Reshaping an antibody interface against S100 calcium binding protein V2

This site asks a binder to handle two kinds of chemistry at once. Aliphatic and aromatic side chains on its helices lie among lysines, histidines and an arginine, beside a loop with exposed backbone. Covering the nonpolar surface is favorable, but polar groups that lose their water in the process need new partners.

The target is S100 calcium binding protein V2 from teleost fish, possibly one domain of it: MAQFSELEKAINTLVSQFHSASADNGPTLKTEEFKGLLSSELPNLVTGIGSEQGLSEILRKMGVADGEGISFKHFWNLIQSLATTQHSILGGQKGSKCSCILL

The starting binder is an antibody Fv: VH: QVQLVQSGAEVKKPGASVKVSCKASGYNITYSIIQWVRQAPGQGLEWMGEILVIGNYPEYTENFKDRVTMTRDTSTSTVYMELSSLRSEDTAVYYCARDDLLSLKPGGFDVWGQGTLVTVSS VL: DIQMTQSPSSLSASVGDRVTITCGASENIDDFLNWYQQKPGKAPKLLIYGADNLADGVPSRFSGSGSGTDFTLTISSLQPEDFATYYCQNEFGSVSTFGQGTKVEIK

Co-folded model of the target and the binder:
Amino acid sequence: MAQFSELEKAINTLVSQFHSASADNGPTLKTEEFKGLLSSELPNLVTGIGSEQGLSEILRKMGVADGEGISFKHFWNLIQSLATTQHSILGGQKGSKCSCILL
Amino acid sequence: QVQLVQSGAEVKKPGASVKVSCKASGYNITYSIIQWVRQAPGQGLEWMGEILVIGNYPEYTENFKDRVTMTRDTSTSTVYMELSSLRSEDTAVYYCARDDLLSLKPGGFDVWGQGTLVTVSS
Amino acid sequence: DIQMTQSPSSLSASVGDRVTITCGASENIDDFLNWYQQKPGKAPKLLIYGADNLADGVPSRFSGSGSGTDFTLTISSLQPEDFATYYCQNEFGSVSTFGQGTKVEIK
């Protein structure tokens, strides 16, 4: 191994998965590329994005403006949201309500 | 202590280029987005762009995309911003700032470099 | 690009005064709004992130509020070290924009 920790490998994976989803190798994803990424890589934590309204709400909460592409910073906002929710669930032993669908 | 230390002041002629360095200490620059902001004398703050360090993915505003290049050297914990085809309007203090990927707290440029004055004069 | 308009452009106040600075966005930016303080010759310092979260090490006399298009920075009791220029910043969308600044001066 190149002396990367497991957490550093996880971050590397997130970055590479995001950019591999870009067909034009640009810095942002189109909406359909983003849906594909979520469906293939986060299907258990992010669901309900099949509806146009549900996807639009997620994108806005990530900080994506209407008609703009999704940057890695936007994707990272989603990852932070998911991680924060998972941390709260595990730390509090609360019900199994998954907030993975929206924020 | 987390710090961003920038290279020293520069004086340039119109048409030249300038390359400003931004060196991180006290943390691993790889796990941040480094922002570049400039401030002309007596003026406000203008965002120029950013670089996602881990993937070497820069993103620039439309105003600068044809003249700016942001690069990294992770072995020295340093990022660079190069602005070409300088003109007098580019006289400003140039700041780098951190957007930390390893923080669970969202938002904001939490660590700033001290700034680099670039003066463009004939 | 989303325009950020601060009001007022400058104000004069005395130590102990309550100071309020507003920032308006040209479109809905939810809570993607930060506040910075800048003293002459120094880099900006993050005060508030995400509209209402106090940054580490920032005194509790600073507070932020608002969402959507209208935001407010409040200093509950102005101190001598608070005389500075304050900037709001939009982080919604692909382009970050700053307000023009509000200079807070000693009366």

Every structure and binding effect described here is a computational prediction, not a measurement. Numbering is sequential along each chain. Binder residues carry the label VH or VL, and unlabelled residues belong to the target.

In the starting model, VH covers helical residues including I11, V15, F72 and W76, while VL meets R60 and the loop that follows it. VH D99 and VL E91 both form salt bridges with K73. Each candidate is made from the running best, initially this design, and compared with it.

1. VL G93→R, in CDR-L3, is predicted to bind much more weakly. The glycine backbone hydrogen-bonds to H74 and to the backbone of G63. Such a close approach may leave little room for a side chain, although the arginine variant cannot be placed reliably enough to check.

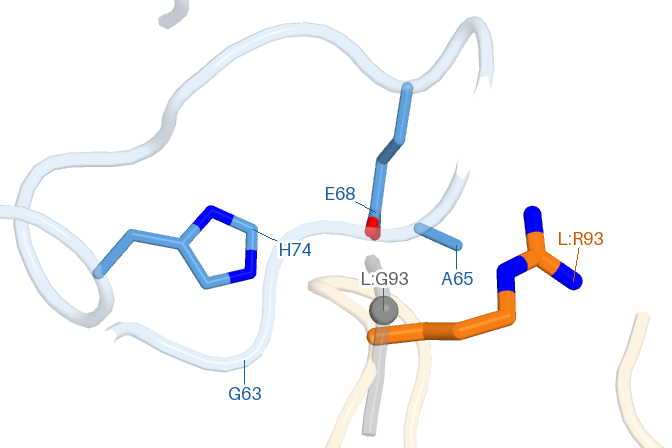
VL G93→R near G63, A65, E68 and H74, with the old side chain in gray, the new one in orange and target residues in blue. Dashes in these pictures mark polar contacts in a single prediction; the text follows the consensus of the predictions, so the two can differ.

2. VL F32→I, in CDR-L1, is predicted to destabilize the complex greatly. The phenylalanine lies against K61, M62 and G63, and the variant has no dependable binding geometry. A flat ring probably covers this stretch better than a smaller, branched side chain.

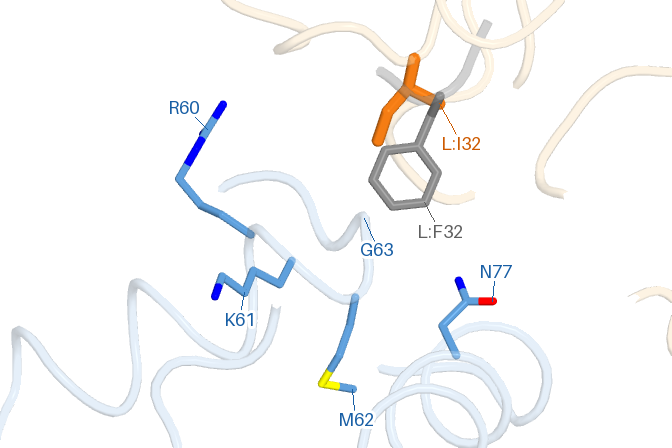
VL F32→I beside R60, K61, M62, G63 and N77.

3. With VH L101→V, in CDR-H3, the antibody is predicted to bind far more weakly. Leucine rests against F72 and W76, and its backbone hydrogen-bonds to W76. Valine is shorter and may fail to reach both rings, but its placement is uncertain.

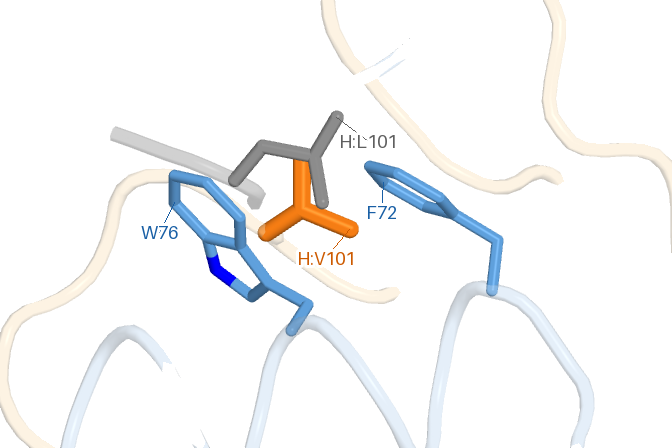
VH L101→V with F72 and W76.

4. VH L101→F is predicted to destabilize the complex, though less severely than valine. This model is also too uncertain to show what becomes of the contacts with F72 and W76. Since a smaller and a larger hydrophobic residue both lose, the position seems to select for leucine's shape.

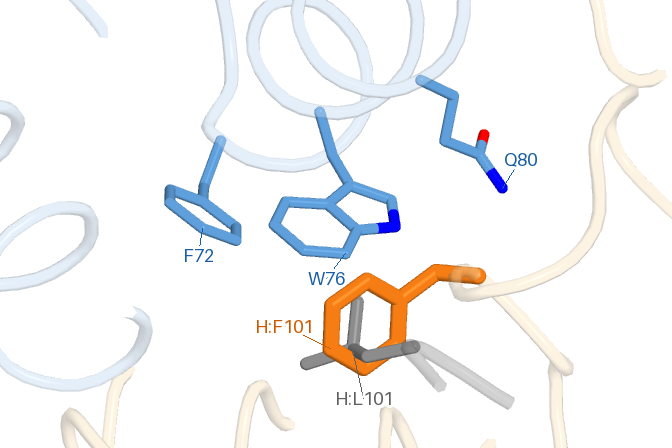
VH L101→F overlaid on the earlier design's pose, near F72, W76 and Q80.

5. VH L52→E, in CDR-H2, is predicted to bind more tightly. Leucine touches only F72, whereas glutamate keeps that contact, lies against H19 and hydrogen-bonds to it. VH E59 also gains contact with P27. Glutamate plausibly suits this boundary by offering methylene groups to the phenyl ring and a carboxylate to the histidine. This candidate becomes the running best.

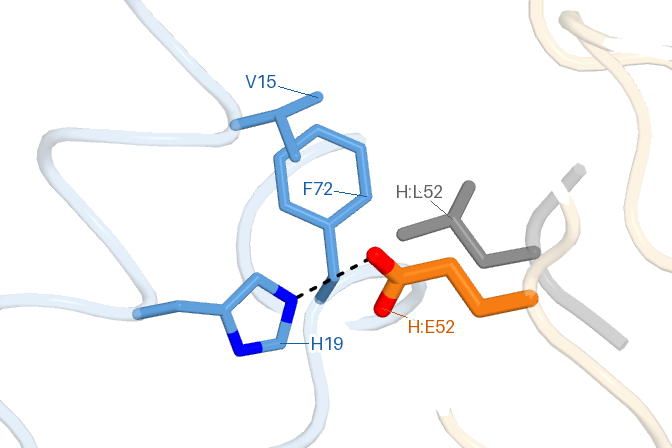
VH L52→E among V15, H19 and F72.

6. Together, VH I54→V in CDR-H2 and VL D30→E in CDR-L1 are predicted to stabilize the complex. Valine stays against V15 but gives up N12, which VH Y31 now touches and hydrogen-bonds to. Glutamate preserves aspartate's packing and salt bridge with R60. The smaller valine may free N12 for the tyrosine, or the longer acid may meet R60 more comfortably. Their effects cannot be separated, and both substitutions carry forward.

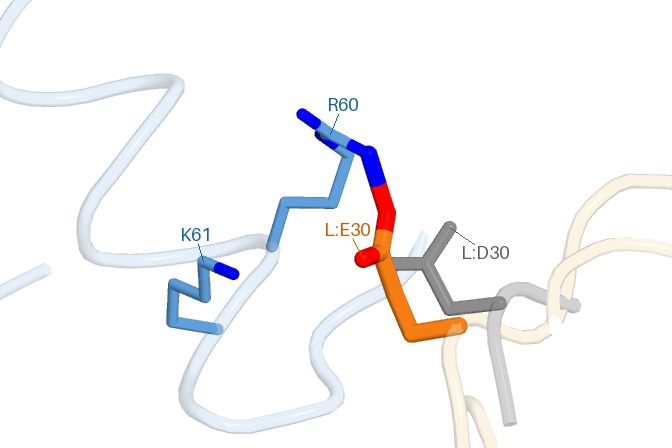
VL D30→E next to R60 and K61.

7. The candidate carrying VH G55→F, in CDR-H2, is predicted to bind more weakly. Glycine only grazes V15, while the new ring reaches H19 and F72. However, VH Y31 loses its contacts with E8 and I11 and its hydrogen bond to N12. The local gain apparently fails to repay that loss.

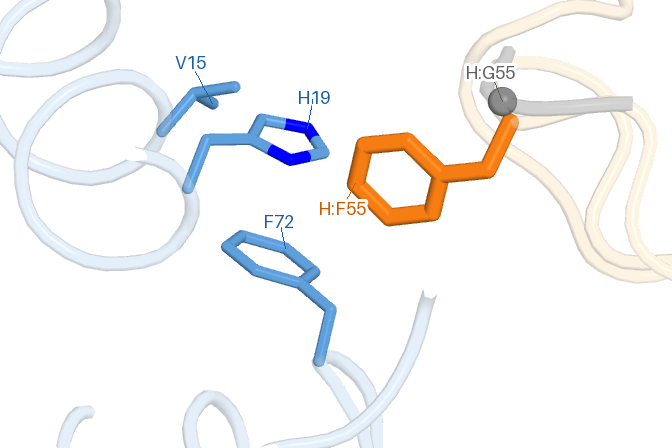
VH G55→F near V15, H19 and F72, with the old binder overlaid on the new pose.

8. VH P58→V, also in CDR-H2, is predicted to destabilize the complex. Proline has no persistent contact with the target and valine merely brushes P27, but VH Y31 loses its packing against N12. Proline restricts the backbone, so its value may lie in holding the loop's shape.

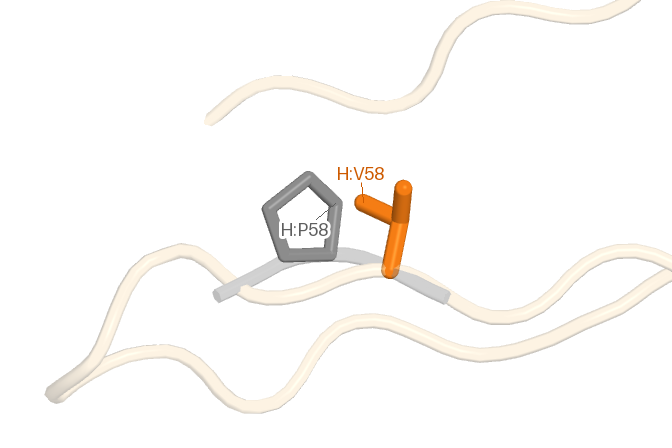
VH P58→V, with no target residue close enough to draw.

9. With VH D99→W, in CDR-H3, the antibody is predicted to bind more tightly. Tryptophan packs against K73 in place of aspartate's salt bridge. VL E91 also loses its bridge to K73, while VH E50 gains one. Packing between VH E52 and H19, and between VH E59 and P27, disappears. The likely benefit is that the ring covers the lysine's hydrocarbon stem while another acid pairs with its charged tip. The substitution joins the running best.

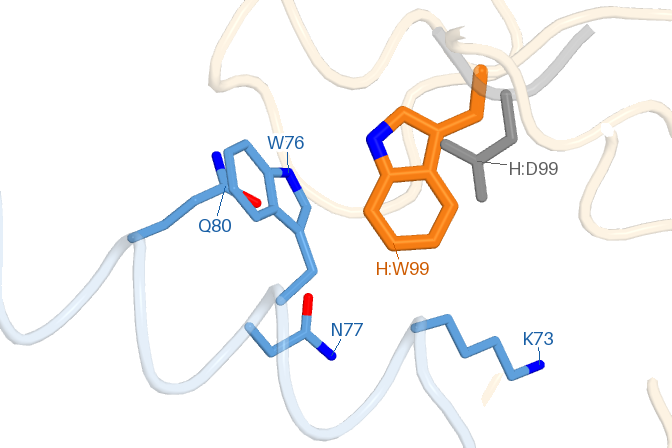
VH D99→W with K73, W76, N77 and Q80.

10. VH G55→F, repeated on the new running best, is predicted to leave binding about unchanged. The ring replaces a glancing touch on V15 with packing against V15, F18, H19 and F72, and this time VH Y31 keeps its contacts. That may explain why the penalty vanishes, but the added packing brings no clear gain, so glycine stays.

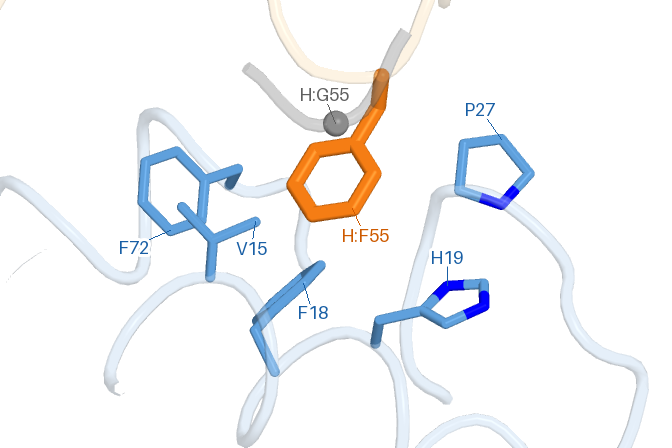
VH G55→F among V15, F18, H19, P27 and F72.

11. The CDR-H2 pair VH E50→Q and VH E52→N is predicted to destabilize the complex severely. The acids supply the salt bridge to K73 and the hydrogen bond to H19, and with neutral amides no trustworthy pose emerges. Lost charge is a reasonable explanation, though asparagine is also shorter and neither substitution is tested alone.

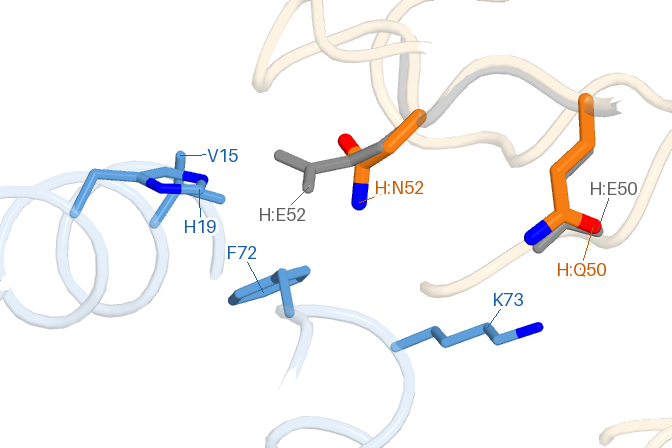
VH E50→Q and VH E52→N overlaid on the earlier design's pose, near V15, H19, F72 and K73.

12. VL G93→R, tried in the current background, is again predicted to bind much more weakly. Arginine keeps the backbone hydrogen bond with G63 and adds contacts with A65 and E68. Elsewhere, VH W99 gains contact with W76 and VL E30 stops packing against R60. These changes do not account for so large a loss.

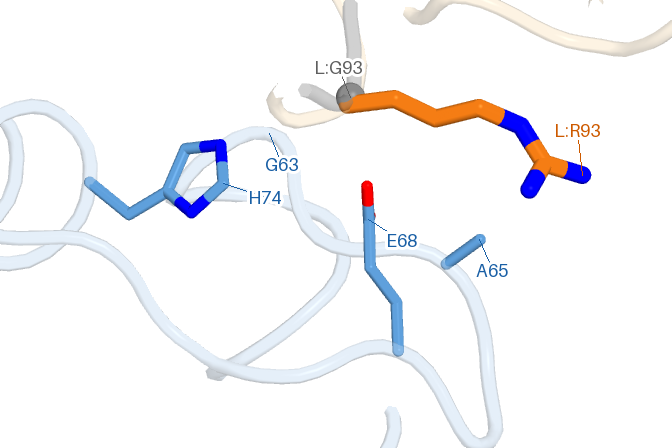
VL G93→R beside G63, A65, E68 and H74.

13. VL G93→I is predicted to destabilize the complex greatly. Isoleucine touches A65, but the backbone bond with G63 goes, as does one from the VH L104 backbone to Q80. New packing by VH E50 and a salt bridge from VL E91, both with K73, do not compensate. Taken with the arginine results, this suggests a need for glycine's small size or backbone freedom.

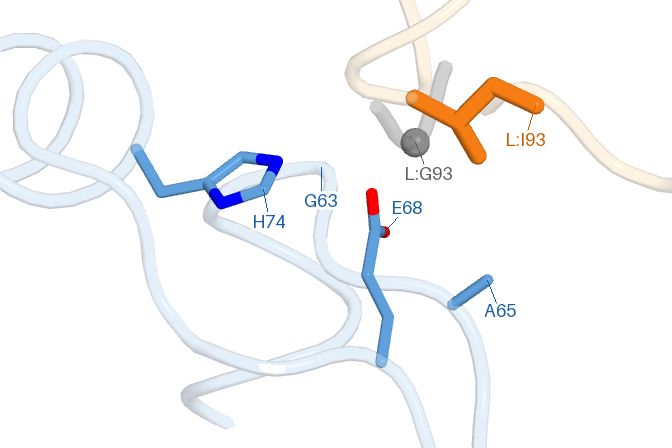
VL G93→I beside G63, A65, E68 and H74.

14. VH N28→S, in CDR-H1, is predicted to bind about as tightly as the running best. Neither side chain makes lasting contact with the target, which fits the neutral result. Asparagine is retained.

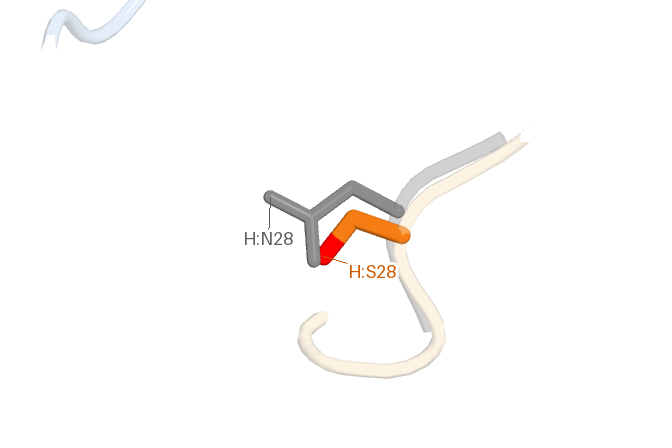
VH N28→S, with no target residue near enough to show.

15. VH W99→L is predicted neither to stabilize nor to destabilize the complex appreciably. Leucine lies against K73 as tryptophan does. VH E52 regains its packing with H19 and VL E91 its bridge to K73, while the backbone bonds from VH L101 to W76 and VH L104 to Q80 are lost. Nonpolar cover for the lysine seems to matter more than aromaticity. Tryptophan remains in the running best.

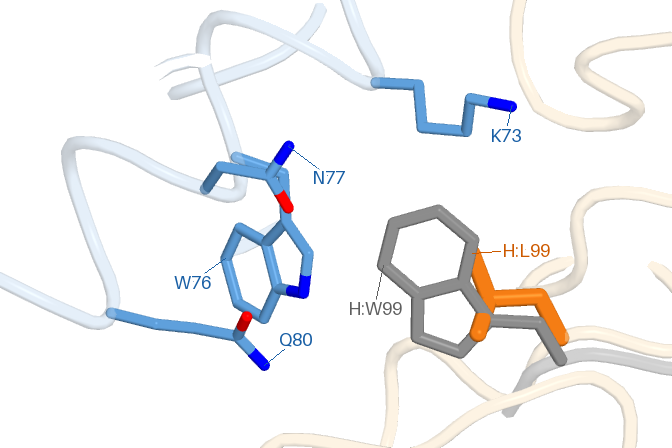
VH W99→L with K73, W76, N77 and Q80.

16. Combining VH L102→W in CDR-H3 with VL F92→Q in CDR-L3 gives a candidate predicted to bind far more weakly. Leucine contacts L7 and I11, and phenylalanine spans R60, G63, V64 and A65. Tryptophan may crowd the first patch, or glutamine may cover the second poorly. With two changes and no reliable pose, the cause stays open.

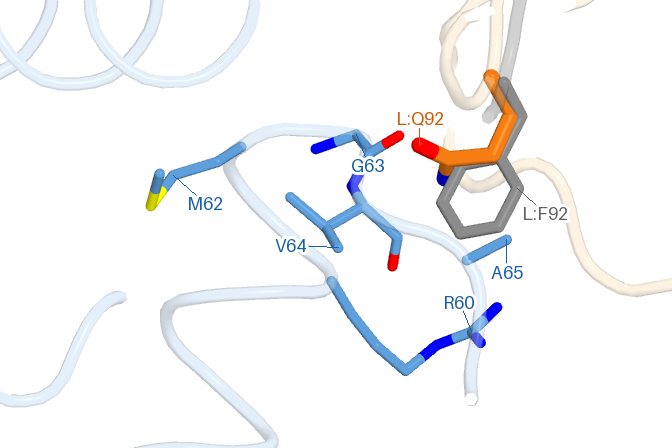
VL F92→Q overlaid on the earlier design's pose, near R60, M62, G63, V64 and A65.

17. VH Y57→V, in CDR-H2, makes little difference to predicted binding. Tyrosine touches H19, G26 and P27, whereas valine reaches only P27. The ring's extra contacts therefore appear to contribute little, but the substitution offers no clear advantage and is not kept.

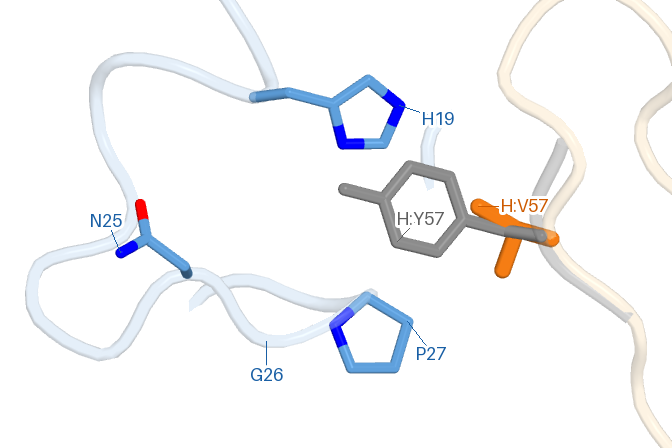
VH Y57→V near H19, N25, G26 and P27.

The best design overall is candidate 9, which carries VH L52→E, VH I54→V, VH D99→W and VL D30→E. It is predicted to bind much more tightly than the starting antibody, with moderate confidence in the modelled interface.

Its sequence is: VH: QVQLVQSGAEVKKPGASVKVSCKASGYNITYSIIQWVRQAPGQGLEWMGEIEVVGNYPEYTENFKDRVTMTRDTSTSTVYMELSSLRSEDTAVYYCARWDLLSLKPGGFDVWGQGTLVTVSS VL: DIQMTQSPSSLSASVGDRVTITCGASENIEDFLNWYQQKPGKAPKLLIYGADNLADGVPSRFSGSGSGTDFTLTISSLQPEDFATYYCQNEFGSVSTFGQGTKVEIK

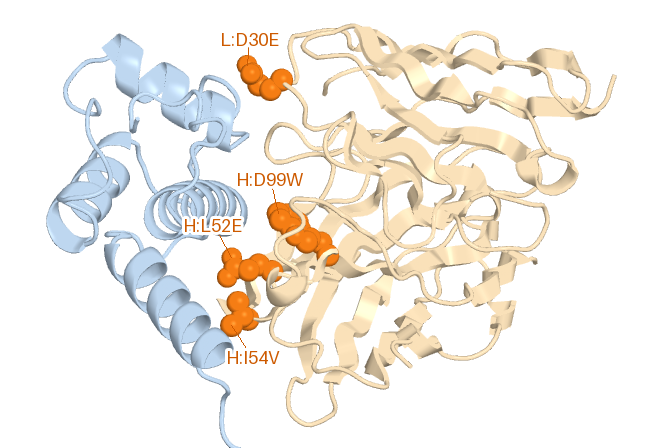
The whole final complex, with the target in pale blue, the binder in pale orange and side chains that differ from the start as orange spheres.

Against this target, the predictions favor acidic side chains facing the lysine, histidine and arginine at the interface: VH E50 at K73, VH E52 at H19 and an acid at VL position 30 for R60. At VH position 99 they favor nonpolar cover for K73, from tryptophan or leucine.

They also favor closely fitted packing, with leucine at VH position 101 against F72 and W76, and phenylalanine at VL position 32 over K61 to G63. VH L102 and VL F92 appear worth keeping, though they are tested only together, and indirect evidence supports keeping VH Y31 against E8, I11 and N12. Glycine is preferred at VL position 93, where the two backbones meet, and proline at VH position 58.

The predictions argue against adding a bulky side chain at VL position 93, resizing VH L101 or replacing both VH E50 and VH E52 with amides. VH positions 28 and 57 tolerate the smaller residues tried, while a ring at VH position 55 adds contacts without improving predicted binding.